A surface that mixes hydrophobic side chains, exposed backbone and acidic loops poses a threefold problem: a binder must cover the nonpolar groups, satisfy the hydrogen bonds and accommodate the charge. Here such a site lies on a nucleotidyltransferase from Bacillota, and the binder is a nanobody of 118 residues.

Target sequence: MNQLIQETQETFFSYLFRVKDGCVTIAEKLRKDNVGEALQLLAQFVEGASWLLQVVHLMQKNGFAFSVSMEGLNEYLYEINEGLEIQDYVLVADLFEYEIAPFIDNMIEGQFVQCNDVEGN

Starting nanobody: EVQLVESGGGLVQPGGSLTLSCAASGFKRKSSFMAWYRQAPGKKRELVAGVGGDGFPIYMDSVKGRFTISRDNAKNSVYLQMNSLRAEDTAVYYCAANDGRNTTMDYWGQGTLVTVSS

Predicted structure:
């Protein structure tokens, strides 16, 4: 395996654990009306989610598909933005606790798989 | 020992449908990743679709919207429903699996031929 590809995978999965912890913390802060702190963490989450999407895209260009569909993550980012615009922080907290955190758990259990096997012709 | 047995291949007209099945045995865990690969004449074997134990599928762009992969964890079986078949879908289809987090598939079936022709 290419050393860069291996290092990218290790960083990706290591970061997913931090993202999971962030999801739990964001939901807790929102429910306790610590909105300012939650919004700071939320901005970090959005940046991290964008990075995760970029890594999956780059890995696919290098012949590796991620075993969990990333389409759901884009939809969650849209829903977060909608909830924040109307200041429905209970909705956003529910989204993180019951939808996004389980989705991150699925990603943690995922893997990158080779799209093309050289054993063919 | 892990064994994969494919079935369901055959000759079908363009626009037709076909369901491939793969029965797996010998896995110690139900959370392994299972996938379908295909190899057309003169081409490399390519990933088509895959699904882990959690049941969330992935699809390559060439088959999205036309193929559906599903998994029955109780039977350790995976299925590929192929709809709206095209001539370019003609290939030998292989069931593949691993029981770890490897990027390569450790186990392969013998393949089943799908021919899409008028």
């Amino acid at each position: 395996m290419n050393q860069l590809i291996q290092e990218t995978q290790e960083t990706f999965f290591s970061y997913l654990f931090r993202v999971k912890d962030g999801c739990v913390t964001i939901a807790e802060k929102l429910r306790k009306d610590n909105v300012g702190e939650a919004l700071q963490l939320l901005a970090q989450f959005v940046e991290g989610a964008s990075w995760l999407l970029q890594v999956v895209h780059l890995m696919q260009k290098n012949g590796f598909a991620f075993s969990v569909s990333m389409e759901g993550l884009n939809e969650y980012l849209y829903e977060i933005n909608e909830g924040l615009e109307i200041q429905d922080y209970v909705l956003v907290a529910d989204l993180f606790e019951y939808e996004i955190a389980p989705f991150i758990d699925n990603m943690i259990e995922g893997q990158f798989v080779q799209c093309n096997d050289v054993e063919g012709n | 020992e892990v064994q994969l047995v494919e079935s369901g291949g055959g000759l079908v007209q363009p626009g037709g449908s076909l369901t491939l099945s793969c029965a797996a045995s010998g896995f110690k865990r139900k959370s392994s990743f299972m996938a379908w690969y295909r190899q057309a004449p003169g081409k490399k074997r390519e990933l088509v679709a895959g699904v882990g134990g959690d049941g969330f599928p992935i699809y390559m762009d060439s088959v999205k919207g036309r193929f559906t992969i599903s998994r029955d964890n109780a039977k350790n079986s995976v299925y590929l429903q192929m709809n709206s078949l095209r001539a370019e879908d003609t290939a030998v289809y292989y069931c593949a699996a691993n029981d770890g987090r490897n990027t390569t598939m450790d186990y392969w079936g013998q393949g089943t031929l799908v021919t899409v022709s008028s």

All structures and binding effects described here are computed predictions, not experimental findings. Each step compares a substitution with the baseline, the best design up to that point. Numbering runs sequentially along each chain and follows no antibody scheme. Residues belong to the nanobody unless identified as the target's.

## Step 1: T103W

Against the target, the T103W form is predicted to perform worse than the baseline. T103, in CDR3, rests against target F64 and F112, while its backbone hydrogen-bonds to that of target Q114. The tryptophan variant cannot be placed reliably on the target. Its bulky indole may not fit where the backbones approach so closely.

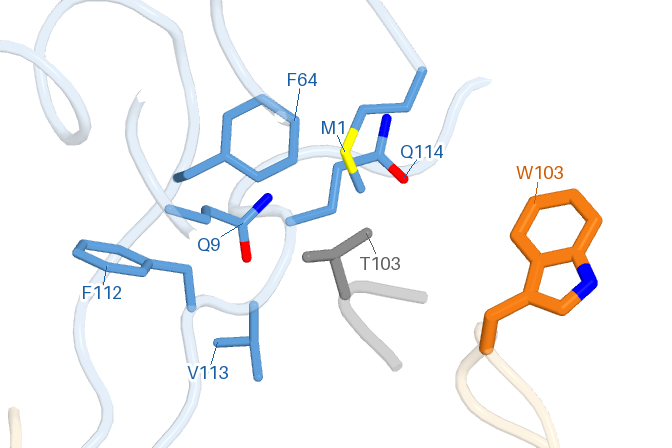
T103W is overlaid on the baseline pose near target F64, F112 and Q114, with the old side chain gray, the new one orange and target residues blue. Dashes in these pictures mark polar contacts in a single prediction; a bond that most other predictions lack is treated as absent in the text.

## Step 2: I58F

Introduced into the binder, I58F lowers the predicted affinity. I58, in CDR2, lies along target F66, S67 and V68, whereas the variant's binding geometry is uncertain. Phenylalanine is also hydrophobic, so the difficulty may lie in exchanging a compact, branched side chain for a broad ring.

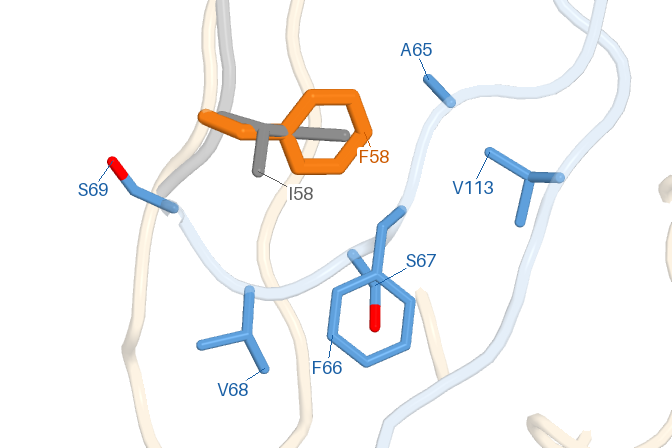
I58F is overlaid on the baseline pose beside target F66, S67 and V68.

## Step 3: T103L

Owing to T103L, the modelled complex weakens. Leucine might seem a natural partner for target F64 and F112, which threonine touches, but no dependable arrangement emerges for it. Like tryptophan, it is larger than threonine and lacks both its hydroxyl and its strand-favoring β-branch. Any of these differences could matter.

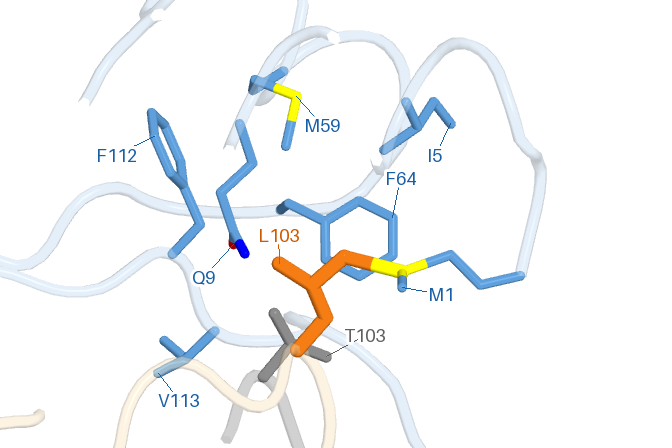
T103L is shown with target M59, F64, F112 and V113.

## Step 4: F33S

The F33S variant is predicted to be a worse binder than the baseline. The ring of F33, in CDR1, covers target S67, Q111 and V113. The variant's contacts are unresolved, but a small, polar serine probably leaves much of that patch uncovered.

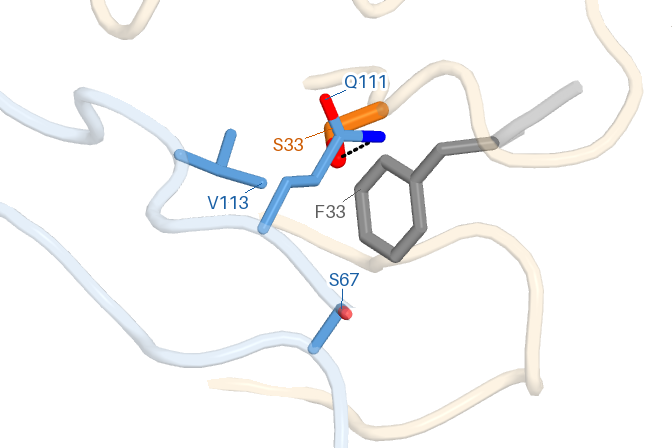
F33S is shown beside target S67, Q111 and V113.

## Step 5: I58Y

The I58Y form is expected to perform worse against the target than the baseline. Isoleucine's fit along target F66, S67 and V68 gives way to an uncertain placement. Tyrosine adds a hydroxyl to the phenylalanine ring, which apparently does not make an aromatic group acceptable here. The starting design remains the baseline.

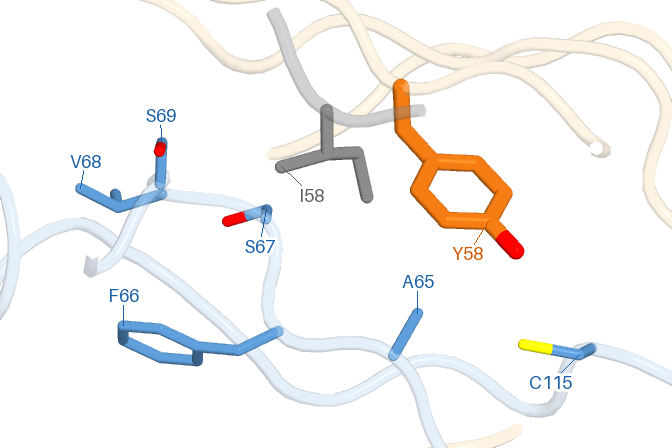
I58Y is shown with target F66, S67, V68 and C115.

## Step 6: N98L

Placed in CDR3, N98L improves the predicted affinity. Asparagine hydrogen-bonds to target Q111, and leucine instead lies against that residue. Nearby, T104 gains contact with target Q114, while F33 loses contact with target Q111.

A hydrogen bond may contribute little when both partners must give up water to form it, so burying a nonpolar side chain plausibly pays better here. N98L is carried forward.

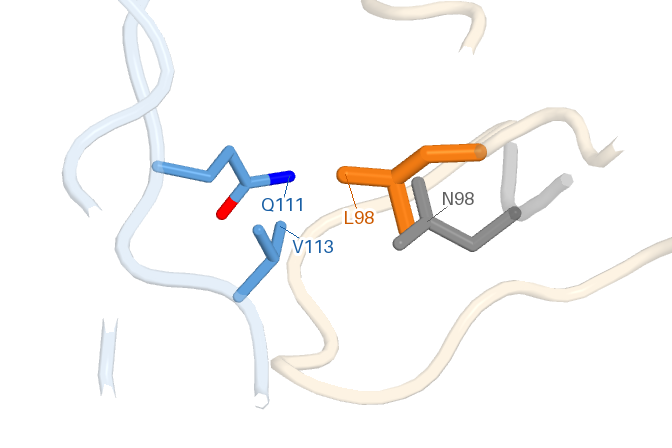
N98L is shown beside target Q111 and V113.

## Step 7: S32R

With S32R, the modelled complex strengthens. S32, in CDR1, has no lasting contact with the target, whereas arginine donates hydrogen bonds to the backbone of target E109 and G110. The gain probably comes from reach, since the long side chain can meet carbonyl oxygens too distant for serine. The baseline now carries S32R/N98L.

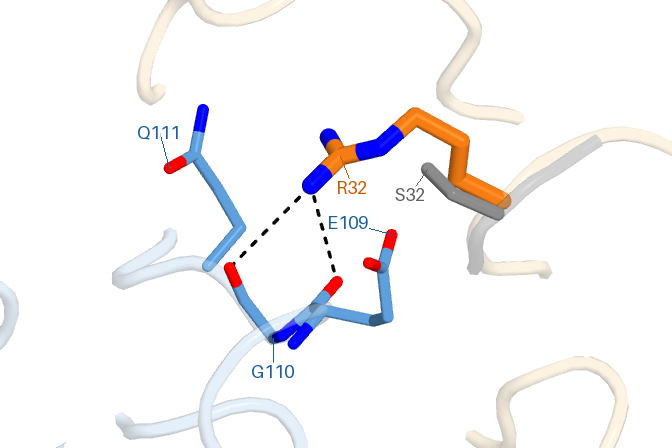
S32R is shown with target E109, G110 and Q111.

## Step 8: I58Y

On this background, the I58Y variant is predicted to be a far worse binder than the baseline. Isoleucine now spans target F66 through S69, and the tyrosine form again has no well-defined placement. The improvements elsewhere do not appear to make room for a ring.

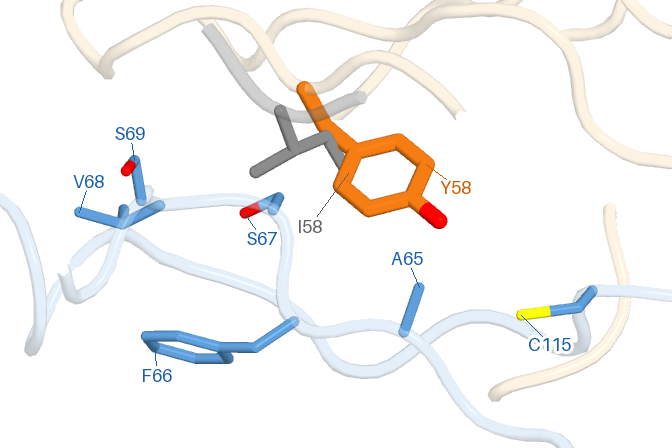
I58Y is shown beside target A65 through S69 and C115.

## Step 9: T103G

Against the target, the T103G form is computed to perform far worse than the baseline. Glycine keeps the backbone hydrogen bond to target Q114 but gives up the packing against target F64 and F112. R32 also loses its bond to the backbone of target E109, and F56, in CDR2, loses its backbone bond to target S69 and its contact with target N106.

Backbone pairing alone thus seems insufficient. Taken with tryptophan and leucine, glycine suggests that this position needs a side chain close to threonine in size and shape.

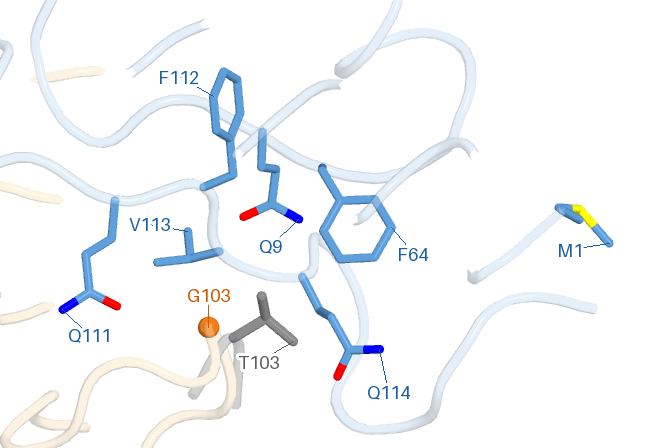
T103G is shown with target F64, F112 and Q114.

## Step 10: I58H

Introducing I58H severely compromises the predicted affinity. Isoleucine follows target F66 through S69, but no trustworthy contacts can be assigned to histidine. Because nonpolar and polar rings both fare poorly, shape is a likelier common cause than polarity.

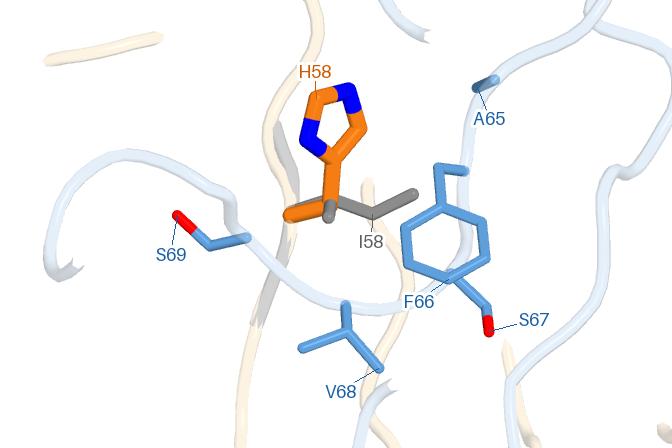
I58H is overlaid on the baseline pose beside target A65 through S69.

## Step 11: N102F

As a result of N102F, the complex is predicted to weaken. N102, in CDR3, only grazes target Q111 and F112, and phenylalanine finds no stable partner.

Elsewhere, contacts form between F33 and target Q111, Y37 and target V118, and K44 and target D117. However, R32 and F56 lose their hydrogen bonds to the backbone of target E109 and S69, respectively, and F56 leaves target F103. The new ring may disturb the interface without contributing anything itself.

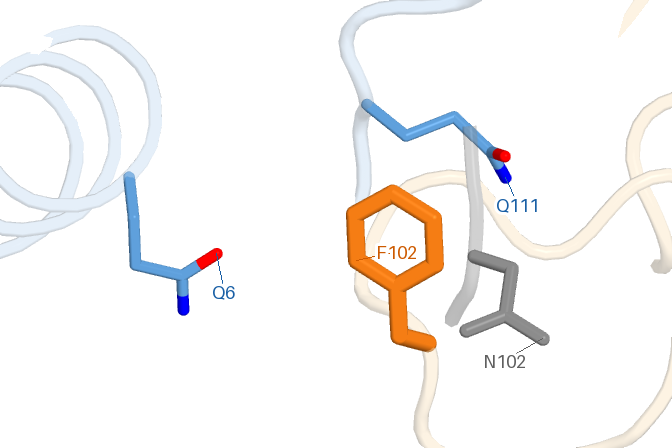
N102F is shown with target Q6 and Q111.

## Step 12: F33Q

The F33Q variant is expected to bind far less well than the baseline. F33 at this stage sits against target S67 and V113, while the glutamine form cannot be positioned with confidence. Glutamine is longer than serine, yet added length apparently cannot replace a flat, nonpolar face.

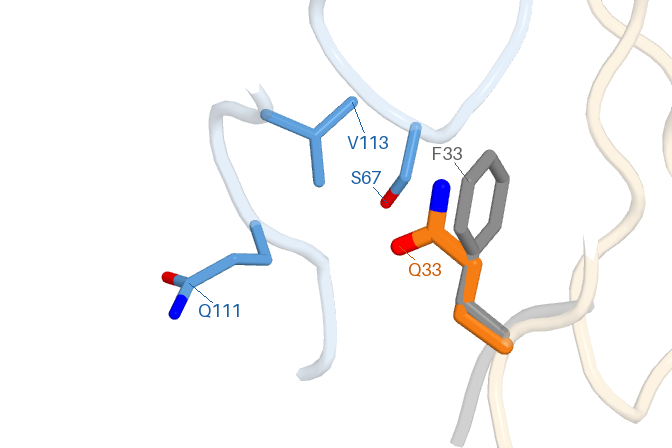
F33Q is overlaid on the baseline pose near target S67, Q111 and V113.

## Step 13: L98V

The L98V form is predicted to perform far worse against the target than the baseline. Leucine contacts target Q111, whereas the valine variant's position is unclear. Valine is shorter and branches nearer the backbone, so hydrophobicity alone seems insufficient, and it may simply fail to reach.

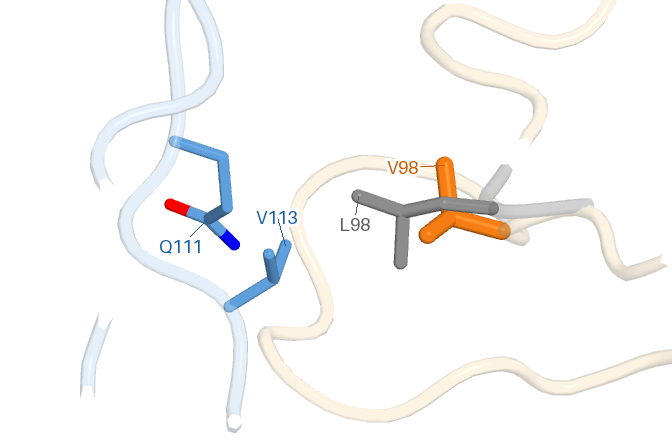
L98V is overlaid on the baseline pose beside target Q111 and V113.

## Step 14: M105P

Introduced into CDR3, M105P raises the computed affinity. Methionine only brushes target V113, and proline is just as lightly engaged with target V118. In the framework, Y37 gains contact with target V118, and K44 with target D117 and E119. F56 loses its backbone bond to target S69 and its contacts with target F103 and N106.

Proline's own contact does not explain the gain. Its ring restricts backbone rotation and may hold CDR3 in a shape that helps the target's C-terminal tail settle against the framework. The baseline becomes S32R/N98L/M105P.

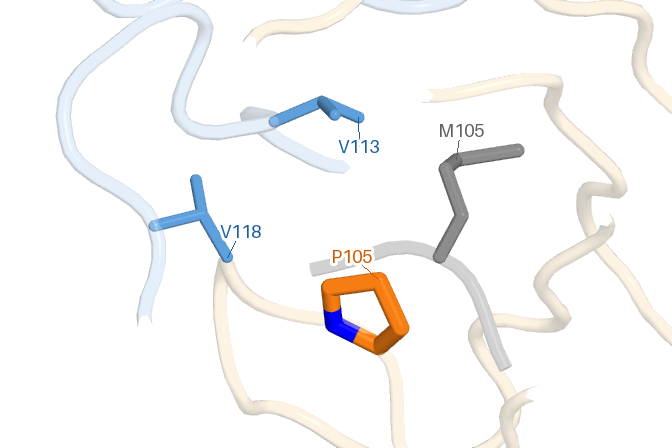
M105P is shown with target V113 and V118.

## Step 15: F33R

Owing to F33R, the modelled complex weakens greatly. Phenylalanine still covers target S67 and V113, and the arginine variant yields no reliable geometry. Although arginine suits neighboring position 32, here it joins serine and glutamine in suggesting that polar groups are poor partners for this patch.

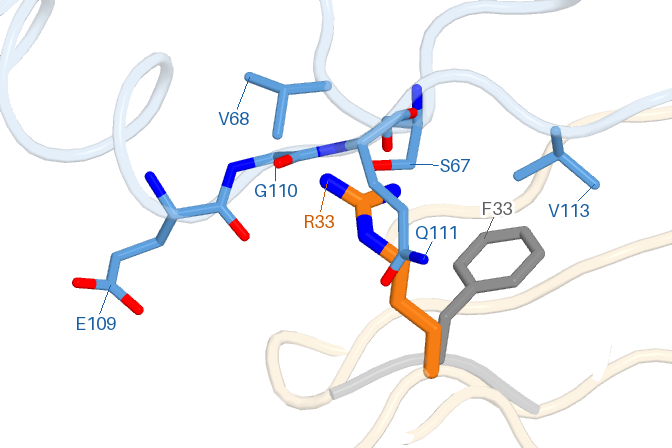
F33R is overlaid on the baseline pose near target S67, E109 and V113.

## Step 16: L98I

The L98I variant is predicted to be about as good a binder as the baseline. Leucine now rests on target V113, and isoleucine touches both target Q111 and V113. Meanwhile, R32 loses a salt bridge to target E109, and the N102 backbone loses a hydrogen bond to target Q111.

Isoleucine shares valine's β-branch, so valine's poor showing more likely reflects size than branching. Leucine stays in the baseline.

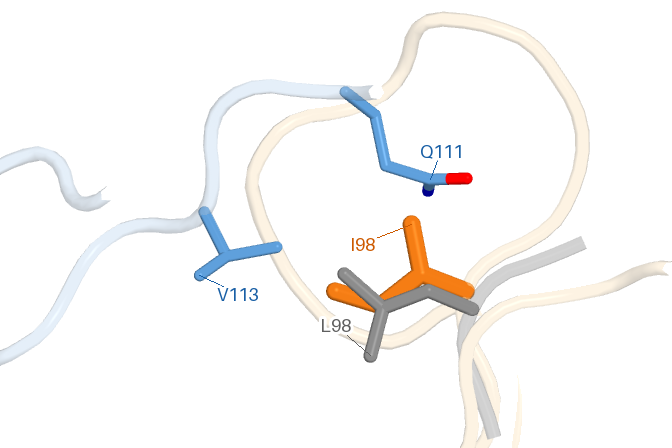
L98I is shown beside target Q111 and V113.

## Step 17: T104L

Against the target, the T104L form is expected to fall short of the baseline. Both side chains contact target Q114 and V118 from CDR3, so the local contacts do not explain the result. In CDR2, I58 gains contact with target S67, but F56 parts from target S67, V68 and S69. The larger side chain may shift how the nanobody sits.

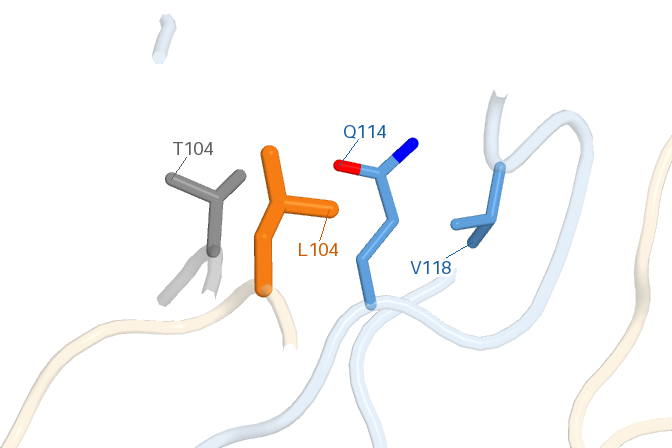
T104L is shown with target Q114 and V118.

## Step 18: D106E

Introduced into the binder, D106E leaves the predicted affinity about the same. Neither aspartate nor glutamate makes a persistent target contact from this CDR3 position. Adding a methylene group while keeping the charge presumably changes little, and D106 is retained.

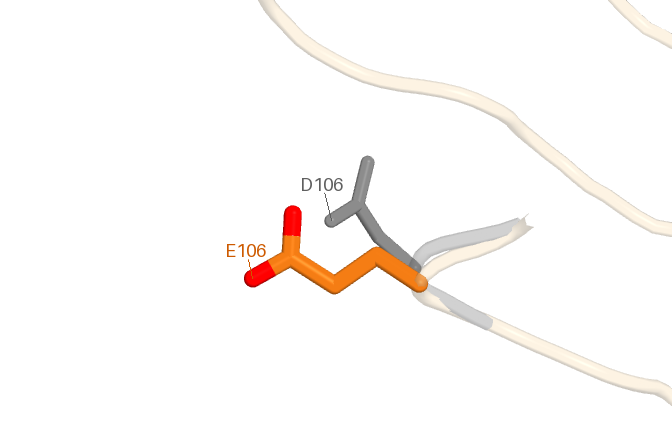
D106E is shown with no target residue close enough to be drawn.

## The resulting design

The best design of the series carries S32R/N98L/M105P. It is predicted to bind far better than the starting nanobody, although confidence in its modelled interface is only moderate.

Final nanobody: EVQLVESGGGLVQPGGSLTLSCAASGFKRKSRFMAWYRQAPGKKRELVAGVGGDGFPIYMDSVKGRFTISRDNAKNSVYLQMNSLRAEDTAVYYCAALDGRNTTPDYWGQGTLVTVSS

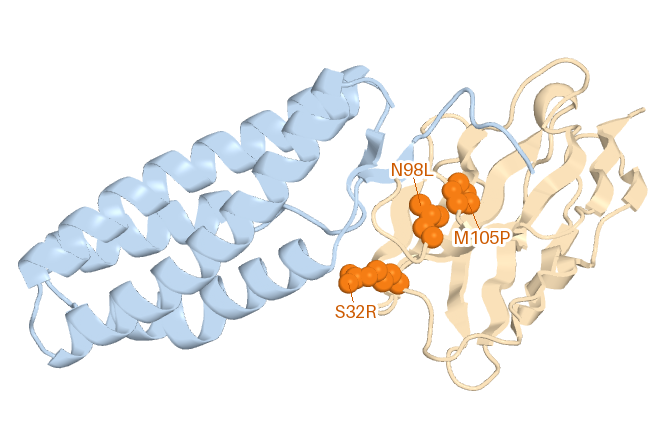
The whole final complex is shown with the target pale blue, the binder pale orange and the side chains of R32, L98 and P105 as orange spheres.

## What the target asks of a binder

The predictions favor a binder that follows the target's last strand and tail through backbone hydrogen bonds. T103 pairs with target Q114, L47 with target C115, and R45 with target D117 and V118. Framework side chains add to this arrangement: Y37 bonds to the backbone of target Q114, K44 forms a salt bridge with target E119, and W108 lies against target V118 and N121. No substitution tests these framework roles.

In the CDRs, the predictions favor arginine at 32 to reach target E109, phenylalanine at 33 over target S67 and V113, and leucine or isoleucine at 98 beside target V113. They prefer threonine at 103, against target F64 and F112, along with threonine at 104 and proline at 105. Isoleucine is the best residue tried at 58, even though F56 is the one covering target S67 through S69 in the final model. Position 106 accepts either acidic residue.

The substitutions to avoid, by the same predictions, are polar residues at 33, aromatic rings at 58, valine or asparagine at 98, phenylalanine at 102, glycine or larger hydrophobic side chains at 103, and leucine at 104. Nonpolar surface appears to help at this site only where its size and shape match the space available.